# Substitutions in a nanobody against EspC

The target is the excreted virulence factor EspC (type VII ESX diderm) from Actinopolyspora, and the sequence used may be one domain of it.

Target sequence: MLDDIRDRLRQITDTVPVPELSEAETKLDELRCQLWQVASGSDQVHVRQALGRLSLAHEKTGEALQAMTLASDHTRDYTTAL

Starting nanobody: QVQLQESGGGLVQAGGSLRLSCTASGRTSSIDIMGWFRQAPGKDREFVAAIRLSSGKKDNAGSVKGRFTISRDNAKNTVYLQMNSLKPEDTAVYYCAALWWDGGDPDEVPLYWGQGTQVTVSS

Backbone model:
Amino acid sequence: MLDDIRDRLRQITDTVPVPELSEAETKLDELRCQLWQVASGSDQVHVRQALGRLSLAHEKTGEALQAMTLASDHTRDYTTAL
Amino acid sequence: QVQLQESGGGLVQAGGSLRLSCTASGRTSSIDIMGWFRQAPGKDREFVAAIRLSSGKKDNAGSVKGRFTISRDNAKNTVYLQMNSLKPEDTAVYYCAALWWDGGDPDEVPLYWGQGTQVTVSS
């Protein structure tokens, strides 16, 4: 049924974890900045590697957030065109 | 392959003001955070202020909050530290520093530092 398809599509859009990923992205950026500040810009290998891993995690979380937002937008457009 | 150049240090009386500048050159598009640290004689280097270049969000150490302001001019790849109400305990070498990230190897992230500029606050 077309109405059943619309309801299933809306449920997908409603359950996309955009707010959770946005919060995670913000926290990763904050932690990265805090580590850089606390370590006094240390040249220690462990500090550099931790900053690199936080930078990678922040980047990948931002990419996931953008992809999920676009998927939600496309799903919403499809639902509207039904 | 980033170079940081500080300027603006000097001698100033207590209660006075100075503005430090730090200009970045080289592969500057991948700098994520710029900021300032300071080191007084016989003490550990400590954080002063930072700005996140993508968002403009700023952080200050508690000891300088309300007195120092970090800002940026992205057109000139320059950050500034406006230092007001200076105290003798602010006497230190001030270093510009940068966190760089280009999406490459997270185990090979370089940290960049300037040469330092002396700030001396006389009583």
């Amino acid at each position: 049924m077309l109405d059943d398809i619309r309801d299933r599509l809306r449920q997908i859009t409603d359950t996309v974890p955009v707010p959770e990923l946005s919060e995670a992205e913000t926290k990763l950026d904050e932690l990265r900045c805090q580590l850089w500040q606390v370590a006094s810009g240390s040249d220690q290998v462990h500090v550099r590697q931790a900053l690199g891993r936080l930078s990678l995690a922040h980047e990948k979380t931002g990419e996931a957030l953008q992809a999920m937002t676009l998927a939600s937008d496309h799903t919403r457009d499809y639902t509207t065109a039904l | 392959q980033v170079q940081l150049q500080e300027s603006g240090g000097g001698l100033v009386q207590a209660g006075g003001s100075l503005r430090l500048s730090c200009t970045a050159s080289g592969r500057t598009s991948s700098i994520d955070i710029m900021g300032w640290f300071r080191q007084a004689p016989g003490k550990d280097r400590e954080f002063v202020a930072a700005i996140r270049l993508s968002s403009g969000k700023k952080d200050n150490a508690g000891s300088v909050k309300g007195r120092f302001t970090i800002s940026r001019d992205n057109a000139k790849n320059t950050v500034y530290l406006q230092m007001n109400s200076l105290k003798p305990e602010d006497t230190a070498v001030y270093y510009c520093a940068a966190l760089w990230w280009d999406g490459g190897d997270p185990d090979e992230v370089p940290l960049y530092w300037g040469q330092g500029t002396q700030v001396t606050v006389s009583s």

Residues are numbered sequentially along each chain, not by an antibody scheme. All structures and outcomes here come from computed models of the interface, not from measurements.

The nanobody sits against a largely helical surface. Its Ile33, Phe37, Ala50, Ala97 and Leu99 gather around target Trp36, while its framework meets target Gln37, Ser40 and Gly41. CDR3 lies along the target from Arg48 to Glu59. Binder Asp32, Arg52, Lys57 and Asp107 form salt bridges with target Arg32, Asp29, Glu30 and Arg53, respectively.

Each step alters the best design so far, called the parent, and is compared with it.

## Step 1: Pro110 to Phe

Changing Pro110 to Phe in CDR3 is predicted to be neutral. Neither side chain makes steady contact with the target, so the new ring has no evident partner in this model. The starting design remains the parent.

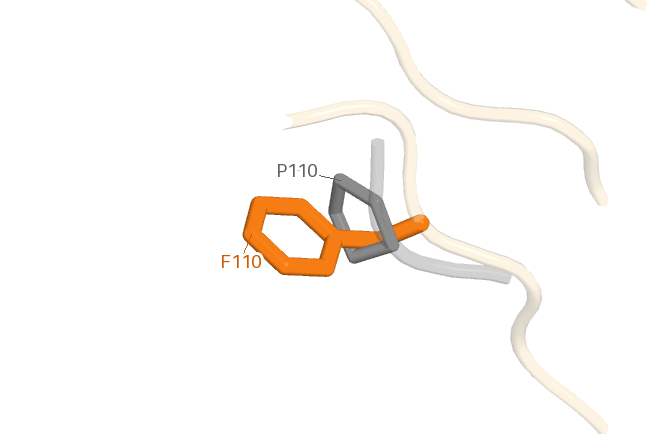
Pro110 to Phe, with the old side chain gray and the new one orange; target residues, blue in close-ups, are too distant to appear. These views use one predicted model apiece and draw its polar contacts as dashes; the discussion ignores those that don't recur across predictions.

## Step 2: Leu99 to Glu

With Leu99 to Glu in CDR3, the nanobody is predicted to bind more weakly. Leucine rests against target Arg32, Trp36 and Leu51. Glutamate still reaches them, adding a salt bridge to that arginine and a hydrogen bond to target Ser55. Placing a charge among hydrophobic neighbours may cost more than these bonds return.

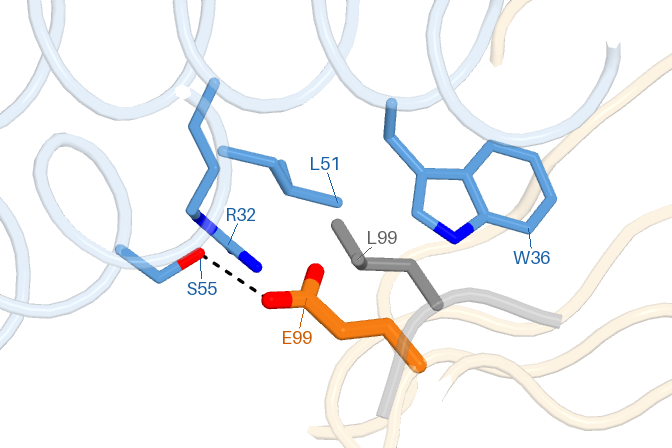
Leu99 to Glu, with target Arg32, Trp36, Leu51 and Ser55.

## Step 3: Gly103 to Phe

Gly103 to Phe in CDR3 is predicted to be deleterious. The ring lies against target Glu59, which glycine only grazes, but binder Asp32 and Leu99 lose their packing with target Arg32, and binder Lys57 loses its salt bridge. The loop may need glycine's flexibility.

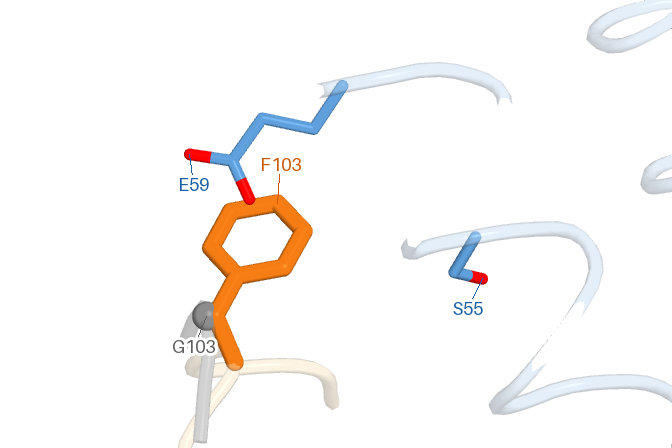
Gly103 to Phe, with target Ser55 and Glu59.

## Step 4: Asp32 to Ala and Leu111 to Thr

Together, Asp32 to Ala in CDR1 and Leu111 to Thr in CDR3 are predicted to be beneficial. Alanine gives up the salt bridge to target Arg32, and binder Lys57 loses its bridge to target Glu30. Threonine trades leucine's contacts with target Arg48 and Leu51 for packing and a hydrogen bond with target Trp36. That may outweigh the losses, although neither substitution can be credited alone. Both pass into the new parent.

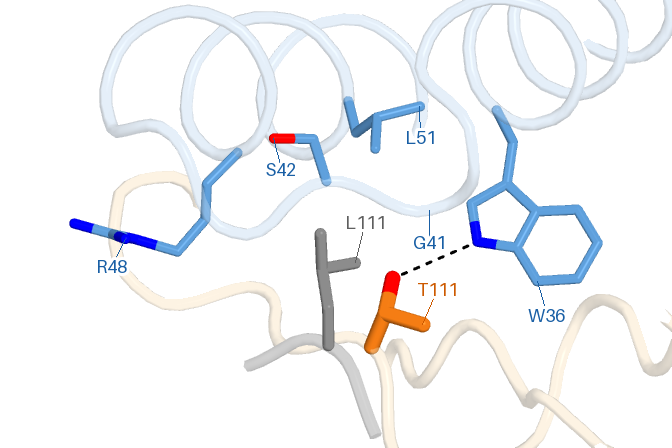
Leu111 to Thr, with target Trp36, Gly41, Ser42, Arg48 and Leu51.

## Step 5: Met34 to Val and Asp107 to Gln

Pairing Met34 to Val in CDR1 with Asp107 to Gln in CDR3 leaves predicted binding about the same. Either residue at position 34 only brushes target Trp36. Glutamine loses the salt bridge to target Arg53 and a backbone hydrogen bond to target Arg48. Gains elsewhere, including binder Val109 against target Leu51, may compensate. The parent stays.

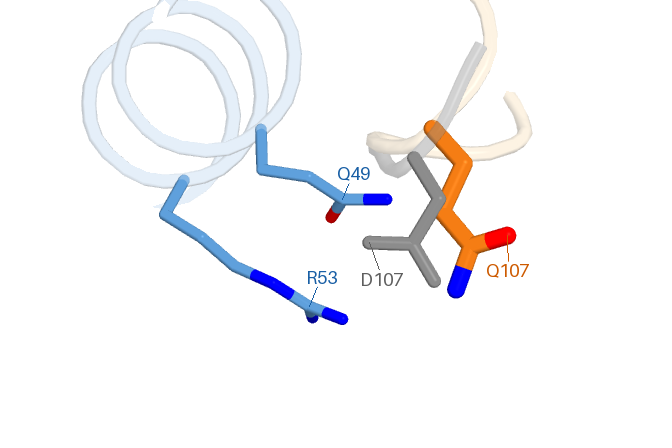
Asp107 to Gln, with target Gln49 and Arg53.

## Step 6: Ser55 to Asn

In the binder's CDR2, Ser55 to Asn is predicted to be neutral and is not kept. Asparagine forms a hydrogen bond with target Asp29, which serine hardly reaches. Such a bond may gain little if it merely replaces one with water.

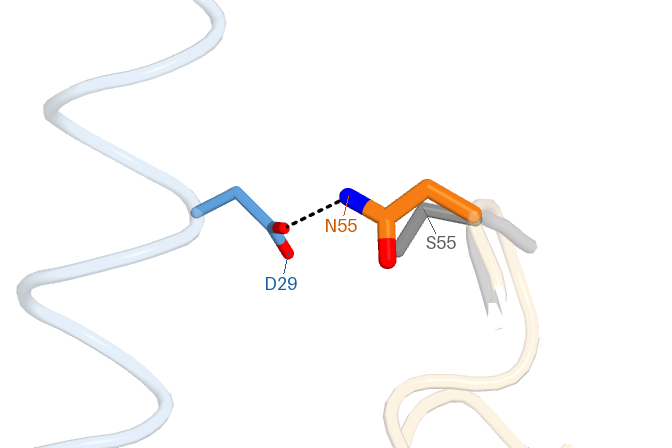
Binder Ser55 to Asn, with target Asp29.

## Step 7: Ser55 to His

Changing binder Ser55 to His makes little difference to predicted binding. Like serine, histidine only skims target Asp29, suggesting a tolerant position at the rim. Serine stays.

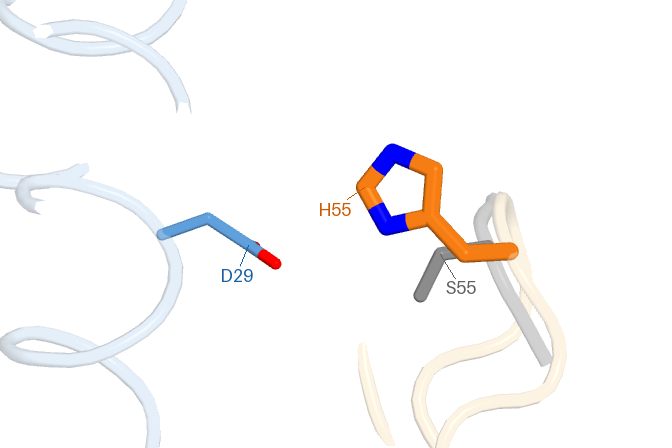
Binder Ser55 to His, with target Asp29.

## Step 8: Gly35 to Arg

Gly35 to Arg in CDR1 is predicted to be strongly deleterious. The variant cannot be placed reliably on the target, so its contacts are unknown. Glycine lies just within reach of target Trp36, and there may be no room for a long, charged side chain.

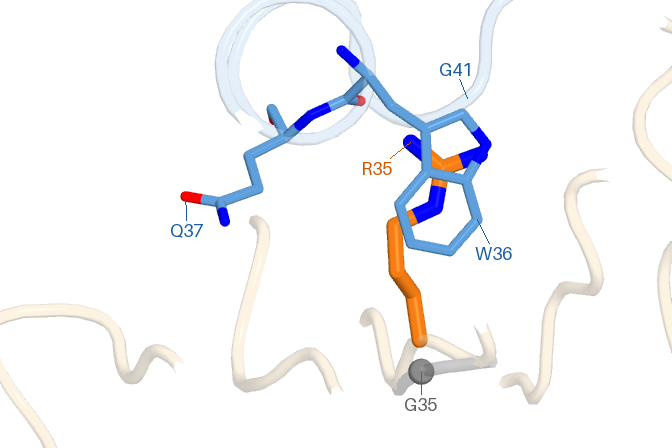
Gly35 to Arg laid onto the parent's pose, with target Trp36, Gln37 and Gly41.

## Step 9: Ile33 to Gly and Leu99 to Phe

The variant with Ile33 to Gly in CDR1 and Leu99 to Phe in CDR3 is expected to be a weaker binder. Glycine loses isoleucine's contacts with target Cys33 and Trp36, while phenylalanine keeps leucine's partners. A restored salt bridge from binder Lys57 to target Glu30 does not rescue it. Lost packing, an ill-fitting ring or both could be responsible.

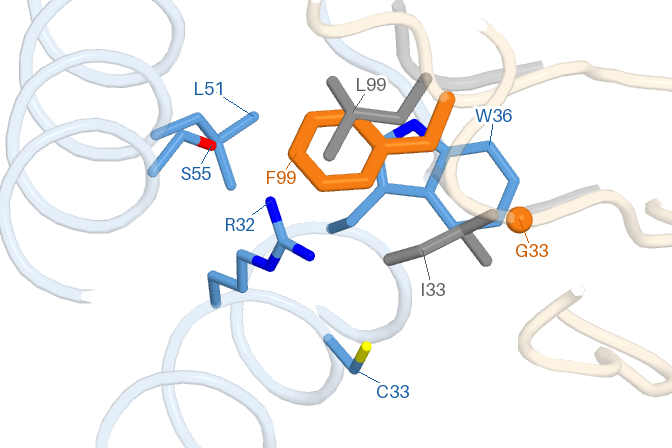
Leu99 to Phe and Ile33 to Gly, with target Arg32, Cys33, Trp36, Leu51 and Ser55.

## Step 10: Pro110 to Phe

With Pro110 to Phe on the current parent, the nanobody is predicted to bind more tightly. Unlike proline, the ring lies against target Arg48, whose flat, charged end suits an aromatic partner. Binder Val109 also gains contact with target Arg48 and Leu51, though binder Trp101 loses its hydrogen bond to target Glu59.

This substitution is neutral in step 1, so its value depends on the background, perhaps because neighbouring Thr111 leaves room that leucine occupied. The variant becomes the parent.

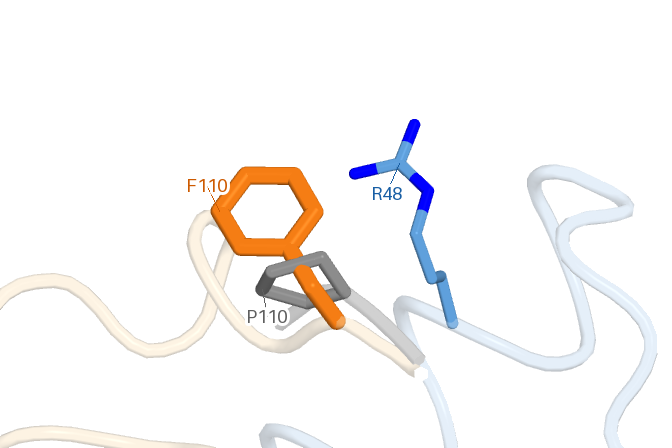
Pro110 to Phe, with target Arg48.

## Step 11: Arg52 to Gly

Arg52 to Gly in CDR2 is predicted to be deleterious. Arginine lies along target Asp29 and Cys33 and pairs with the aspartate's charge, all of which glycine gives up. A new hydrogen bond from binder Ser55 to target Asp29 appears a poor replacement.

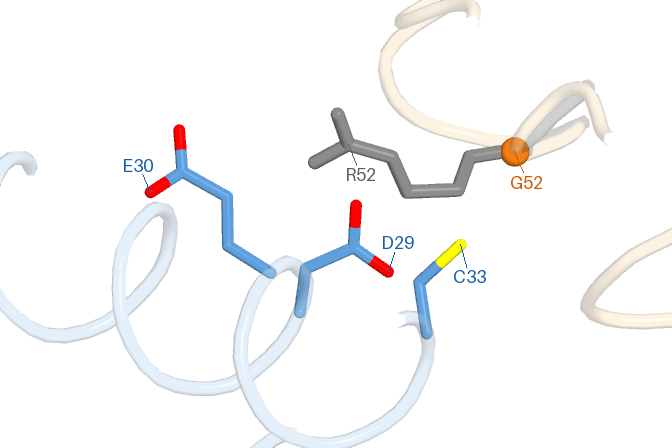
Arg52 to Gly, with target Asp29, Glu30 and Cys33.

## Step 12: Leu99 to Ile

Changing Leu99 to Ile is expected to give a weaker binder. Isoleucine keeps contact with target Trp36 but loses target Arg32 and Leu51. It is the same size as leucine and branches closer to the backbone, so shape seems to matter here as well as hydrophobicity.

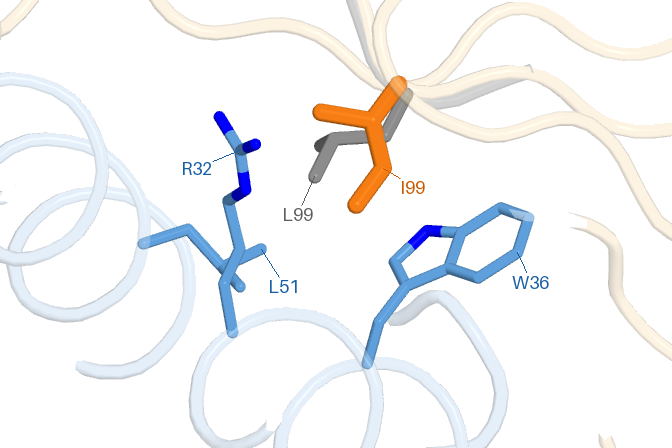
Leu99 to Ile, with target Arg32, Trp36 and Leu51.

## Step 13: Ser55 to Asn

On the parent carrying Phe110, binder Ser55 to Asn is predicted to be neutral. The hydrogen bond to target Asp29 forms again without a clear benefit, and serine is retained.

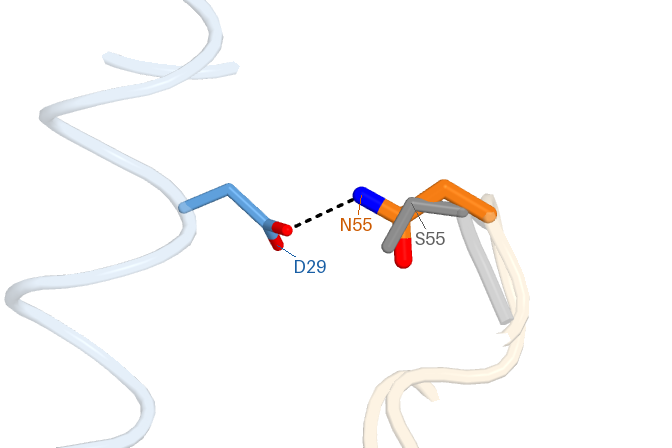
Binder Ser55 to Asn, with target Asp29.

## Step 14: Gly35 to Glu and Asp107 to Gln

With Gly35 to Glu and Asp107 to Gln, the nanobody is predicted to bind far more weakly. No dependable model of the complex emerges. Gln107 is tolerated in step 5, albeit in another background, so suspicion falls on Glu35. Like arginine, it may crowd the space beside target Trp36.

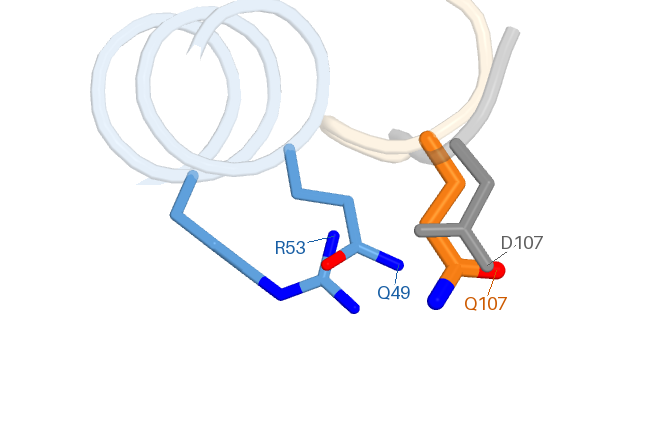
Asp107 to Gln laid onto the parent's pose, with target Gln49 and Arg53.

## Step 15: Ala32 to Gly and Phe110 to Ala

The combination of Ala32 to Gly and Phe110 to Ala is predicted to be deleterious. Binder position 32 remains at the fringe of target Arg32, while Ala110 loses the ring's contact with target Arg48. That loss fits step 10, though glycine could also loosen CDR1.

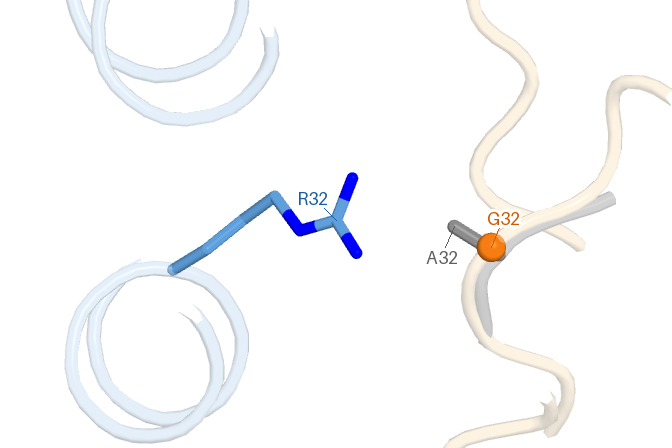
Ala32 to Gly, with target Arg32.

## Step 16: Ser54 to Asp

Ser54 to Asp in CDR2 leaves predicted binding essentially unchanged. Serine has only glancing contact with target Asp29, and aspartate has no steady partner, so little seems to be at stake. The parent stays.

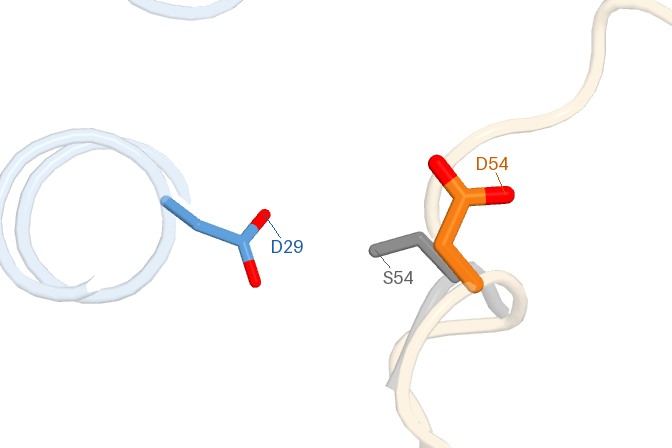
Ser54 to Asp, with target Asp29.

## Step 17: Lys57 to Gln

Lys57 to Gln in CDR2 is predicted to be neutral and is not adopted. In this parent, lysine already lacks its starting salt bridge and merely brushes target Thr26. That may be why glutamine, with no lasting contact, serves about as well.

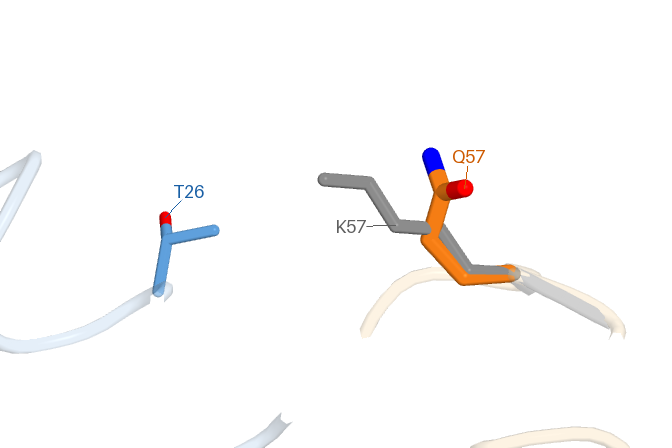
Lys57 to Gln, with target Thr26.

## Step 18: Phe110 to Tyr

After Phe110 to Tyr, the nanobody is expected to bind about as well as the parent. Either ring rests against target Arg48, suggesting that the aromatic surface matters and the hydroxyl adds little. Phenylalanine stays.

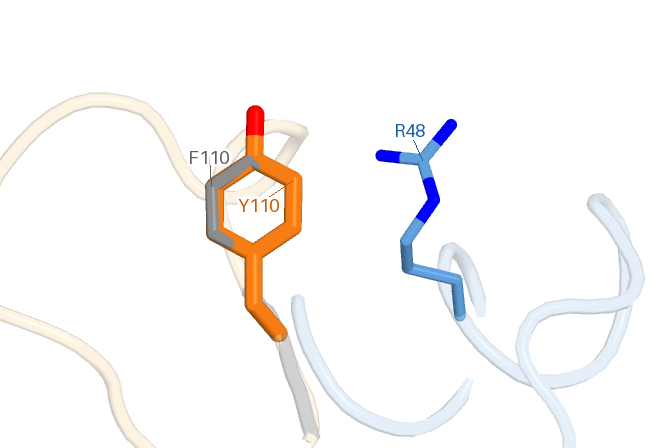
Phe110 to Tyr, with target Arg48.

## Step 19: Trp101 to Glu

Trp101 to Glu in CDR3 is expected to yield a weaker binder. Tryptophan covers target Ser55, Leu56 and Glu59. Glutamate instead forms a salt bridge with target Arg32 and a hydrogen bond with target Ser55, while binder Asp107 and Val109 lose contacts with target Arg48. The new polar bonds apparently cannot replace the broad ring.

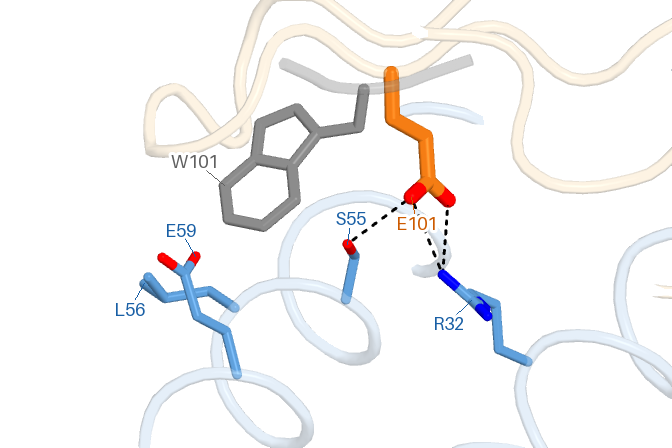
Trp101 to Glu, with target Arg32, Ser55, Leu56 and Glu59.

## The final design

The best design comes from step 10 and carries Asp32 to Ala, Pro110 to Phe and Leu111 to Thr. It is predicted to bind far more tightly than the starting nanobody, with moderate confidence in the modelled interface.

Final sequence: QVQLQESGGGLVQAGGSLRLSCTASGRTSSIAIMGWFRQAPGKDREFVAAIRLSSGKKDNAGSVKGRFTISRDNAKNTVYLQMNSLKPEDTAVYYCAALWWDGGDPDEVFTYWGQGTQVTVSS

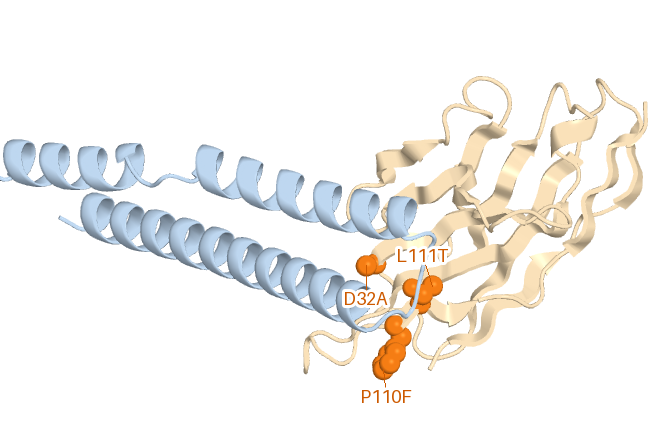
The final complex, with the target pale blue, the binder pale orange and side chains that differ from the start as orange spheres.

## What this target wants from a binder

The predictions favor a close, mostly hydrophobic fit around target Trp36. Binder Leu99 is preferred to glutamate or isoleucine, and position 35 appears to need to stay small. Ile33 supplies packing and Thr111 a hydrogen bond, though each is tested only alongside another substitution. Framework residues Phe37, Arg45, Phe47 and Trp113 also contact the target but are untested.

Around that core, the models favor a broad tryptophan at binder position 101, glycine at 103 and arginine at 52 facing target Asp29. With Ala32 and Thr111 present, they also favor phenylalanine or tyrosine at 110 against target Arg48. Binder positions 54, 55 and 57 tolerate the substitutions tried but gain little from them.

The predictions argue against long, charged side chains at binder position 35, a bulky ring at 103, and trading the packing at 99 or 101 for glutamate, even when that creates a salt bridge.